# Tuning a minibinder against a sigma70 factor

The target is an RNA polymerase sigma70 factor from Tumebacillus, possibly just one domain of it: MQESTSQEGIRLLFDEFSNDIYRYALFTLHDEAEAKDVVQEVFFRAFKQWENFRGESSYKTWLLSIARNYMYDLMRRRKTREKYLDHVPAPSVSTPNDFAEDMIVLRESLAQLKDSYRQVILLRHLEDLPVNEVADILGWTEGKVRTTLHRALKRLRELMEERG

The starting design is an 80-residue minibinder: DDDDDDDDDDRERRKFRAFLRVVALLYVARFGPPAYYRLRDSDGSIEDFLVMFMGRRGFRDFRRSVLGDDDDDDDDDDDD

Here is the predicted structure of the unmutated complex.
Amino acid sequence: MQESTSQEGIRLLFDEFSNDIYRYALFTLHDEAEAKDVVQEVFFRAFKQWENFRGESSYKTWLLSIARNYMYDLMRRRKTREKYLDHVPAPSVSTPNDFAEDMIVLRESLAQLKDSYRQVILLRHLEDLPVNEVADILGWTEGKVRTTLHRALKRLRELMEERG
Amino acid sequence: DDDDDDDDDDRERRKFRAFLRVVALLYVARFGPPAYYRLRDSDGSIEDFLVMFMGRRGFRDFRRSVLGDDDDDDDDDDDD
């Protein structure tokens, strides 16, 4: 009977947060098929871990932590595709030209950042998590989050101005 | 002379606007084209756009963290 409660809980979380997980994965991996796989794996792991979740964090933060851990393993296993990360696919063609151009520049610039810079930016500003929750996911102090975020945003601004 | 003609304020605003645009585009990436049009059509109020997401104190902390140069920003925050 607990598996029926777990199934309902996971379904509600999927309805609410699956797009957040997909977006985070897409900006991390730069691959739509892999990002869809991350979404499915995250919710599978959340289902298996349902009874272990103690509410010490928000559901969103919990799911993003699962996503990051899984994607980190994926990136390590796909070392032969590191060159492929420099080739970021274009976003949707149905959007206005200015939006699409700005999003291409943003995604290409994020892809040029080292992983720690990209991750702190994505969690803090793409996913809009507060500093303490970003620190929990990354295993950092809040001070390290603030310092690294400052350096990361400065580097991202420089990269975007170069592509200008 | 009592207007907004400060050279230091103007230079600081240009630097800060560059950082604001970067972060605003991250929020646009989250929310999609309607947010982009709001940002683009908003005359010079990228700060109001970002305060909507960060809150006033969060925005002040963000400003301090991305500029990383002023150690006197919290000179009047403490109450007795």

The site is mostly helical. The binder's first helix lies across a hydrophobic patch that includes the target's Met103, Leu106, Ile121 and Leu153, bordered by charged residues such as Asp102, Asp128 and Arg157. Its second helix meets the target's Phe99, and its fourth reaches His125 and His150.

All structures and binding effects here come from computation, not measurement. Each variant is compared with the parent sequence, meaning the best design so far. Mutations always refer to the binder.

## 1. V23K

Val23, in the binder's first helix, rests against the target's His125. The binder bearing V23K is predicted to engage the target more tightly than the parent sequence does.

Lys23 keeps that contact and adds a hydrogen bond to His125. Lysine probably suits this spot because its hydrocarbon stem can lie against the ring while its tip supplies a polar group that valine lacks. V23K is carried forward.

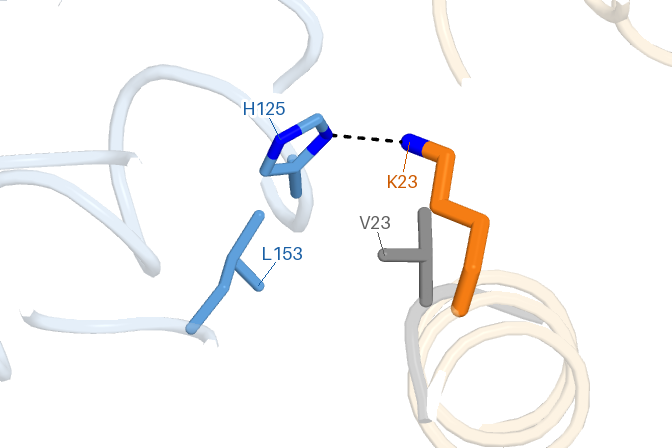
V23K beside the target's His125 and Leu153, with the old side chain in gray, the new one in orange and target residues in blue. Throughout, dashed lines are the polar contacts of just the one model drawn; the text goes by what most predictions agree on, which may be fewer bonds.

## 2. P33E + G68R

Pro33, in the second helix, touches the target's Phe99, while Gly68, in a loop, has no lasting partner. If the binder takes on P33E + G68R, its engagement with the target will likely be enhanced.

Glu33 still touches Phe99. Arg68 now lies against the target's His150 and forms a backbone hydrogen bond with it. That new foothold is a plausible explanation, though the mutations are not tested separately. Both join the parent sequence.

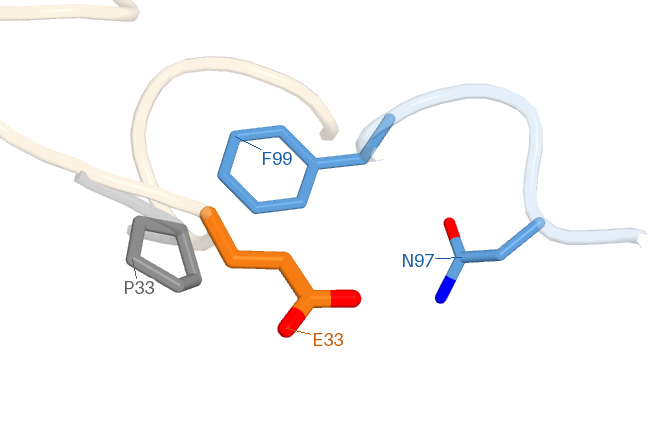
P33E near the target's Asn97 and Phe99.

## 3. K23Q + L25F

Lys23 hydrogen-bonds to the side chain and backbone of the target's His125, and Leu25, also in the first helix, touches Met103. Edited by K23Q + L25F, the binder is predicted to bind far less strongly.

Gln23 keeps the side-chain bond but loses the backbone one. Phe25 spreads over the target's Asp102, Met103 and Met160, while the binder's Phe62 leaves His125. A rigid ring may displace the binder, but the lost lysine could matter too. The parent sequence stands.

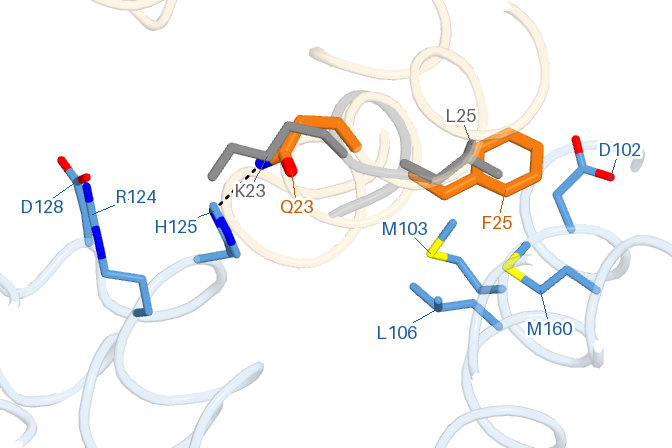
K23Q + L25F with the target's Asp102, Met103, His125 and Met160.

## 4. A18R + F62P + D76E

Ala18, in the first helix, touches the target's Arg157. Phe62, in the fourth, leans on His125, and Asp76, in the tail, hydrogen-bonds to Tyr117. When introduced together, A18R + F62P + D76E are predicted to impair binding severely.

No reliable bound structure emerges, so contacts cannot explain the result. In principle, proline could disrupt the fourth helix, and Arg18 could repel the target's Arg157. None of these is kept.

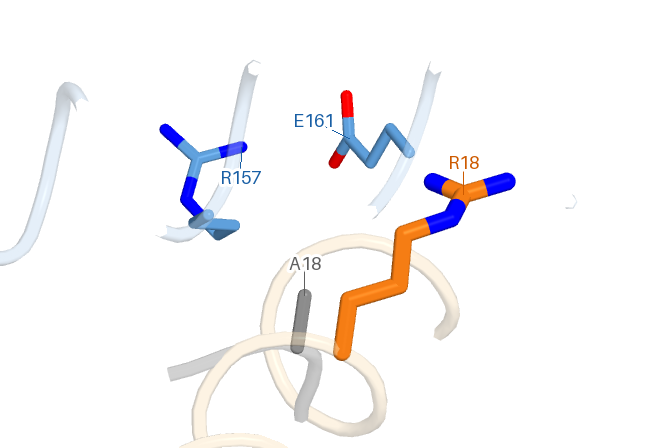
A18R near the target's Arg157 and Glu161.

## 5. S65T

Ser65, in the fourth helix, makes a backbone hydrogen bond with the target's His150. Given S65T, the model would expect binding that is essentially unaltered.

Thr65 retains the bond and nestles against the target's Leu149 and His150. Its extra methyl group seems to fit without adding much, so the parent sequence keeps serine.

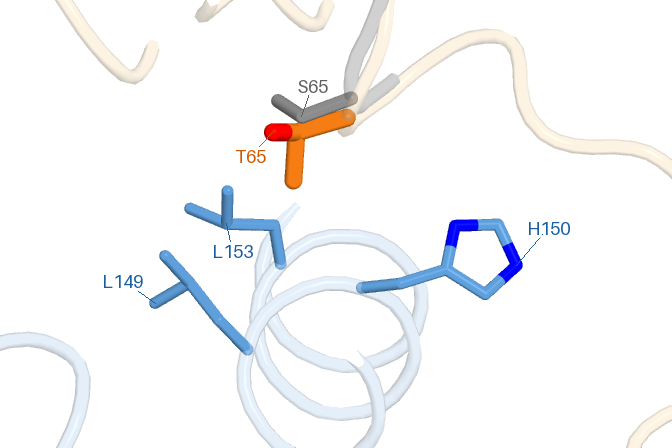
S65T beside the target's Leu149, His150 and Leu153.

## 6. L25W + Y37R

Leu25 touches the target's Met103, and Tyr37, in the second helix, grazes Asn97. The binder bearing L25W + Y37R is predicted to engage the target far less tightly than the parent sequence does.

Trp25 contacts the target's Asp102 and Met103, while Arg37 finds no stable partner. The second helix loosens: Glu33 leaves Phe99, and Tyr36 loses its hydrogen bond to Asp102. Either the bulky ring or the loss of Tyr37 could be responsible. Both mutations are dropped.

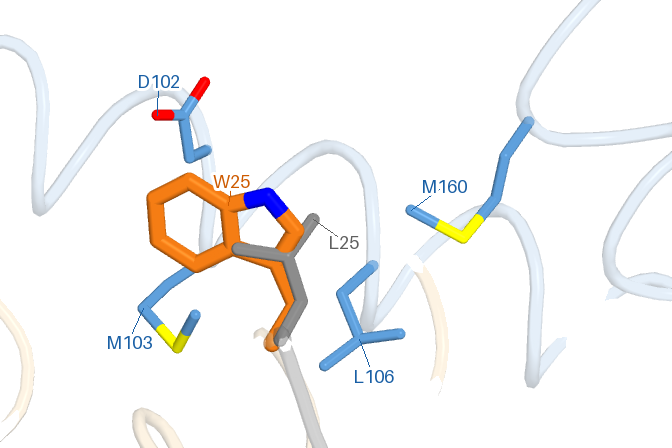
L25W among the target's Asp102, Met103, Leu106 and Met160.

## 7. G32D + R68Y + D79E

All three positions lie in loops. Gly32 brushes the target's Phe99, Arg68 holds His150, and Asp79 has no regular partner. If the binder takes on G32D + R68Y + D79E, its engagement will likely be greatly impaired.

The complex cannot be modelled with confidence, leaving the cause open. The turn before the second helix may need glycine's flexibility, or tyrosine may be a poor substitute for Arg68. The parent sequence is unchanged.

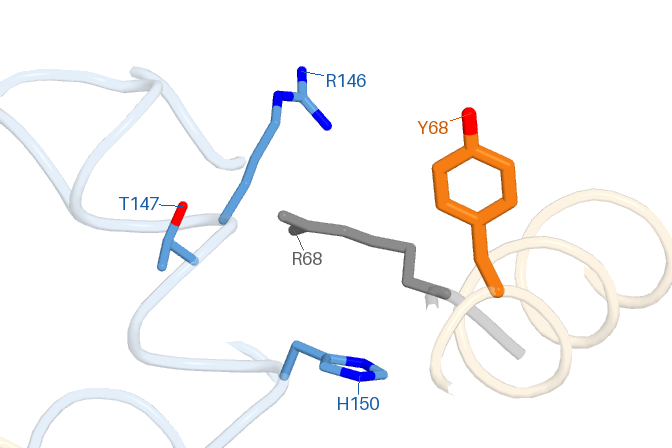
R68Y near the target's Arg146, Thr147 and His150.

## 8. A29I + D71S + D76E

Ala29, in the first helix, sits against the target's Phe27. In the tail, Asp71 skims Lys154 and Asp76 hydrogen-bonds to Tyr117. With A29I + D71S + D76E, the binder is expected to bind much less strongly.

Ile29 reaches the target's Met103 and Leu126 as well as Phe27, and neither new tail residue holds a contact. Meanwhile, the binder's Tyr-free stretch from Phe19 to Leu26 loses contacts with Lys154, Arg157 and Ile121. Isoleucine may wedge the helix out of place, though its effect is not isolated. The variant is discarded.

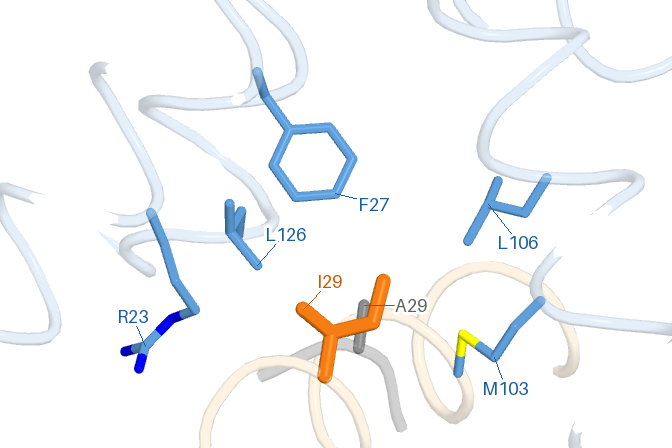
A29I with the target's Phe27, Met103 and Leu126.

## 9. K15R + A29S

In the first helix, Lys15 lies along the target's Arg157, and Ala29 meets Phe27. K15R + A29S is predicted to impair binding greatly.

Arg15 only grazes Arg157, while Ser29 still touches Phe27. The binder's Val22 loses Arg157 and Met160, and Leu26 again loses Ile121. A hydroxyl may be unwelcome in the nonpolar surroundings of position 29, although Arg15 could share the blame. Neither is retained.

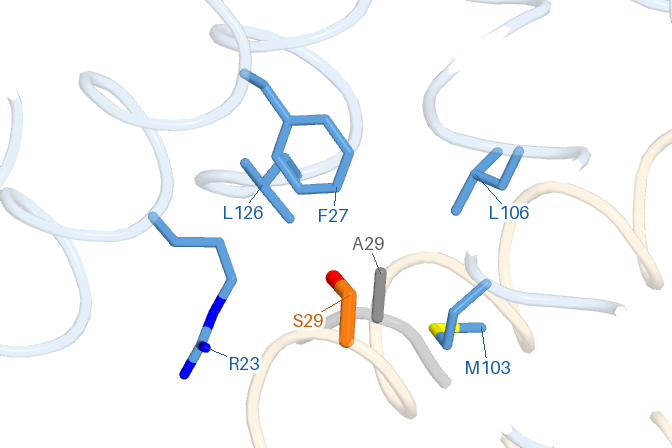
A29S with the target's Phe27, Met103 and Leu126.

## 10. A18Q + F19R + R68N

Ala18 touches the target's Arg157, neighboring Phe19 covers Leu153, Lys154 and Arg157, and Arg68 holds His150. Given A18Q + F19R + R68N, the model would expect binding that is sharply diminished.

Gln18 contacts Arg157 and Glu161, but Arg19 keeps only Arg157, and Asn68 lets go of His150. Replacing a ring with a positive charge beside basic target residues is probably costly, as may be the lost loop contact. The parent sequence stays.

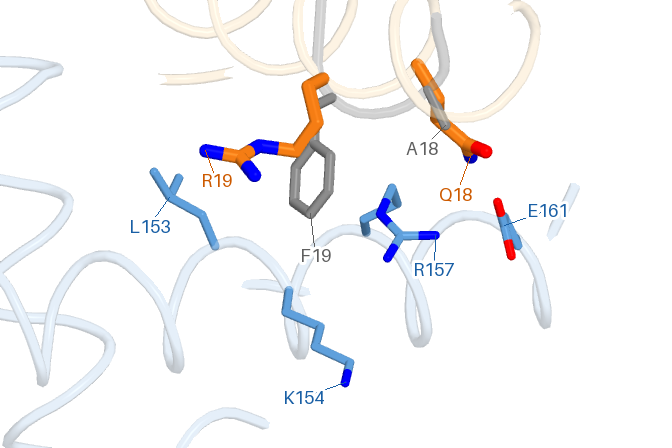
A18Q + F19R facing the target's Leu153, Lys154, Arg157 and Glu161.

## 11. L25Y + S65D

Leu25 touches the target's Met103, and Ser65 has its backbone bond with His150. The binder bearing L25Y + S65D is predicted to engage the target less tightly than the parent sequence does.

Tyr25 hydrogen-bonds to the target's Asp102 and touches Met103 and Met160. Asp65 loses His150 and merely brushes Arg124. Every aromatic tried at position 25 has now accompanied a setback, suggesting that rings fit poorly, but each came with another mutation. This pair is dropped too.

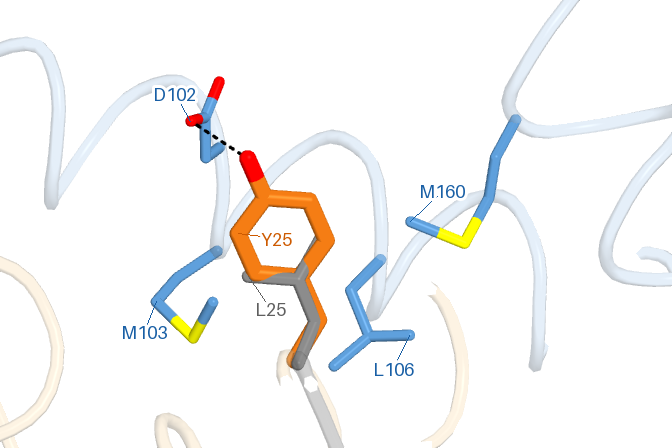
L25Y among the target's Asp102, Met103, Leu106 and Met160.

## 12. A18G

Ala18 presents its methyl group to the target's Arg157. If the binder takes on A18G, its engagement will likely be preserved.

Gly18 makes only glancing contact with Arg157 and Glu161, so the methyl group apparently contributes little. With no clear gain, alanine stays.

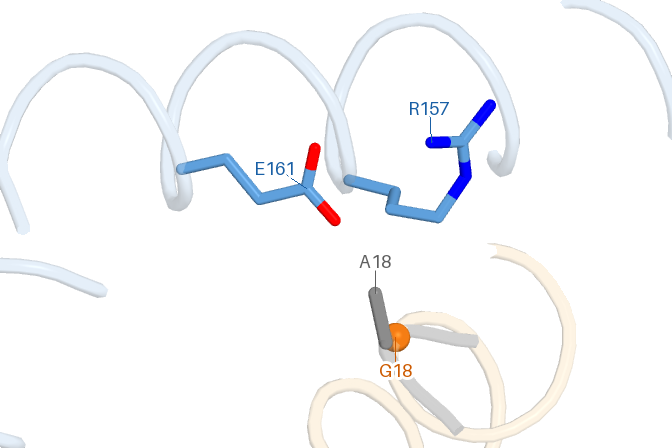
A18G near the target's Arg157 and Glu161.

## 13. D76L + D77I + D80R

In the acidic tail, Asp76 hydrogen-bonds to the target's Tyr117, Asp77 forms a salt bridge with Lys114, and Asp80 grazes Lys144. Edited by D76L + D77I + D80R, the binder is predicted to bind about as strongly.

None of the replacements holds on to the target. The end of the tail is probably flexible, and its polar contacts dispensable. The parent sequence is retained.

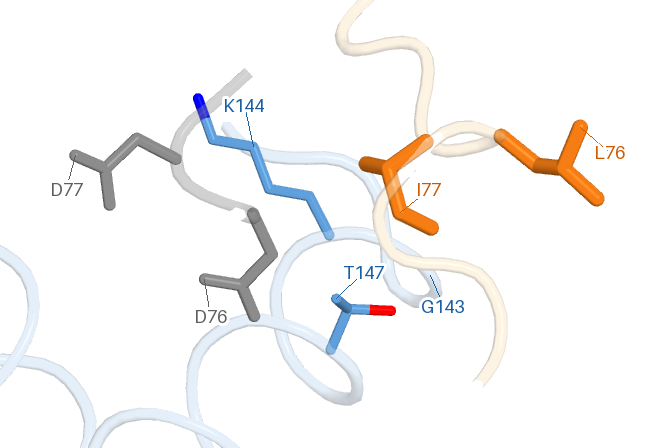
D76L + D77I near the target's Gly143, Lys144 and Thr147, with the old binder overlaid on the new pose.

## 14. F19Y + L25M + S65Q

Phe19 covers the target's Leu153, Lys154 and Arg157, Leu25 touches Met103, and Ser65 bonds with His150. When introduced together, F19Y + L25M + S65Q are predicted to improve binding.

Tyr19 preserves the ring's contacts, and Met25 shifts to the target's Asp102 and Met160. Gln65 keeps the His150 bond, lies against that residue and adds a hydrogen bond to the backbone of Arg146. Methionine's flexibility and glutamine's reach may both help, though neither is isolated.

The salt bridge from the binder's Arg21 to Asp102 disappears, as it did with the aromatics at position 25, so its loss alone is unlikely to explain those setbacks. All three mutations are carried forward.

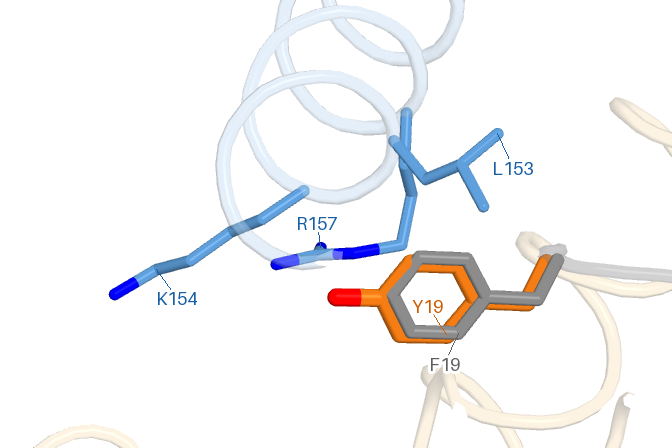
F19Y against the target's Leu153, Lys154 and Arg157.

## 15. D69L

Asp69, in the loop after the fourth helix, has no persistent partner on the target. Given D69L, the model would expect binding that is diminished.

Leu69 touches the target's His150, but the binder's Gln65 loses its hydrogen bond to Arg146. The new contact may come at the expense of a more useful one, so aspartate stays.

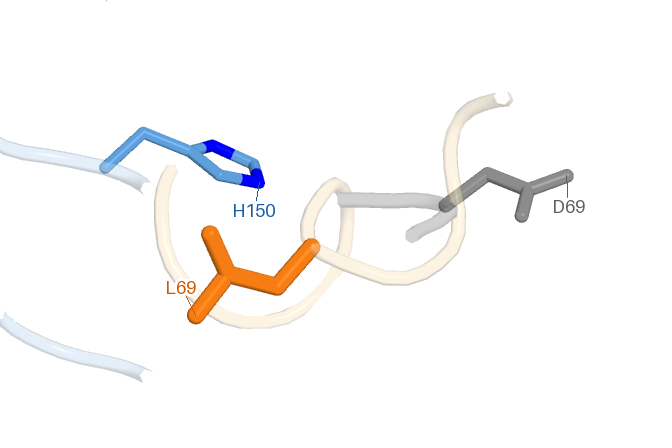
D69L beside the target's His150, with the old binder overlaid on the new pose.

## The resulting design

The best design is variant 14, which carries F19Y + V23K + L25M + P33E + S65Q + G68R: DDDDDDDDDDRERRKFRAYLRVKAMLYVARFGEPAYYRLRDSDGSIEDFLVMFMGRRGFRDFRRQVLRDDDDDDDDDDDD

It is predicted to bind far better than the starting design, and its interface is modelled with confidence.

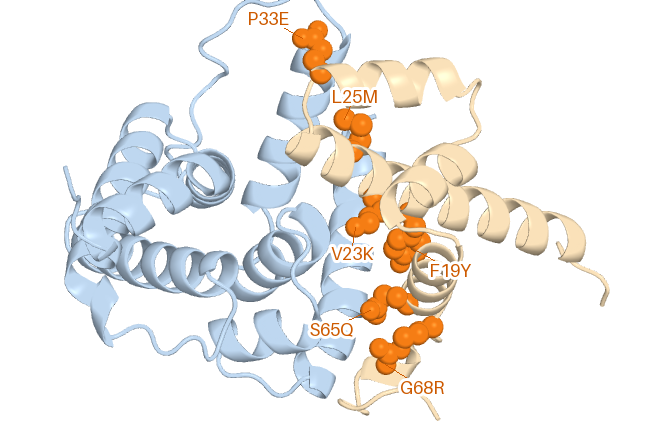
The final complex, with the target in pale blue, the binder in pale orange and side chains that differ from the start as orange spheres.

## What this target wants

The predictions favor a first helix with an aromatic ring at position 19, over the target's Leu153, Lys154 and Arg157, and a flexible nonpolar chain at 25. Small, nonpolar alanine looks safest at 29. The binder's Val22 and Leu26, never varied here, supply the central hydrophobic contacts. Lysine at 23, bonded to the target's His125, is the one gain traced to a single mutation.

Around that core, the best design uses Arg30 against the target's Asp128, Glu33 and Tyr36 against Phe99, and Phe62 against His125. Long polar side chains, Gln65 and Arg68, are favored around His150. Position 18 tolerates glycine, and the end of the tail seems to matter little.

The predictions argue against leucine at 69. More tentatively, since these mutations came in groups, they also disfavor rings at 25, bulk or polarity at 29, arginine at 19, aspartate at 65, proline at 62 and replacing Arg68. Extra contacts at a mutated residue are no guarantee of better predicted binding, especially when its neighbors lose theirs.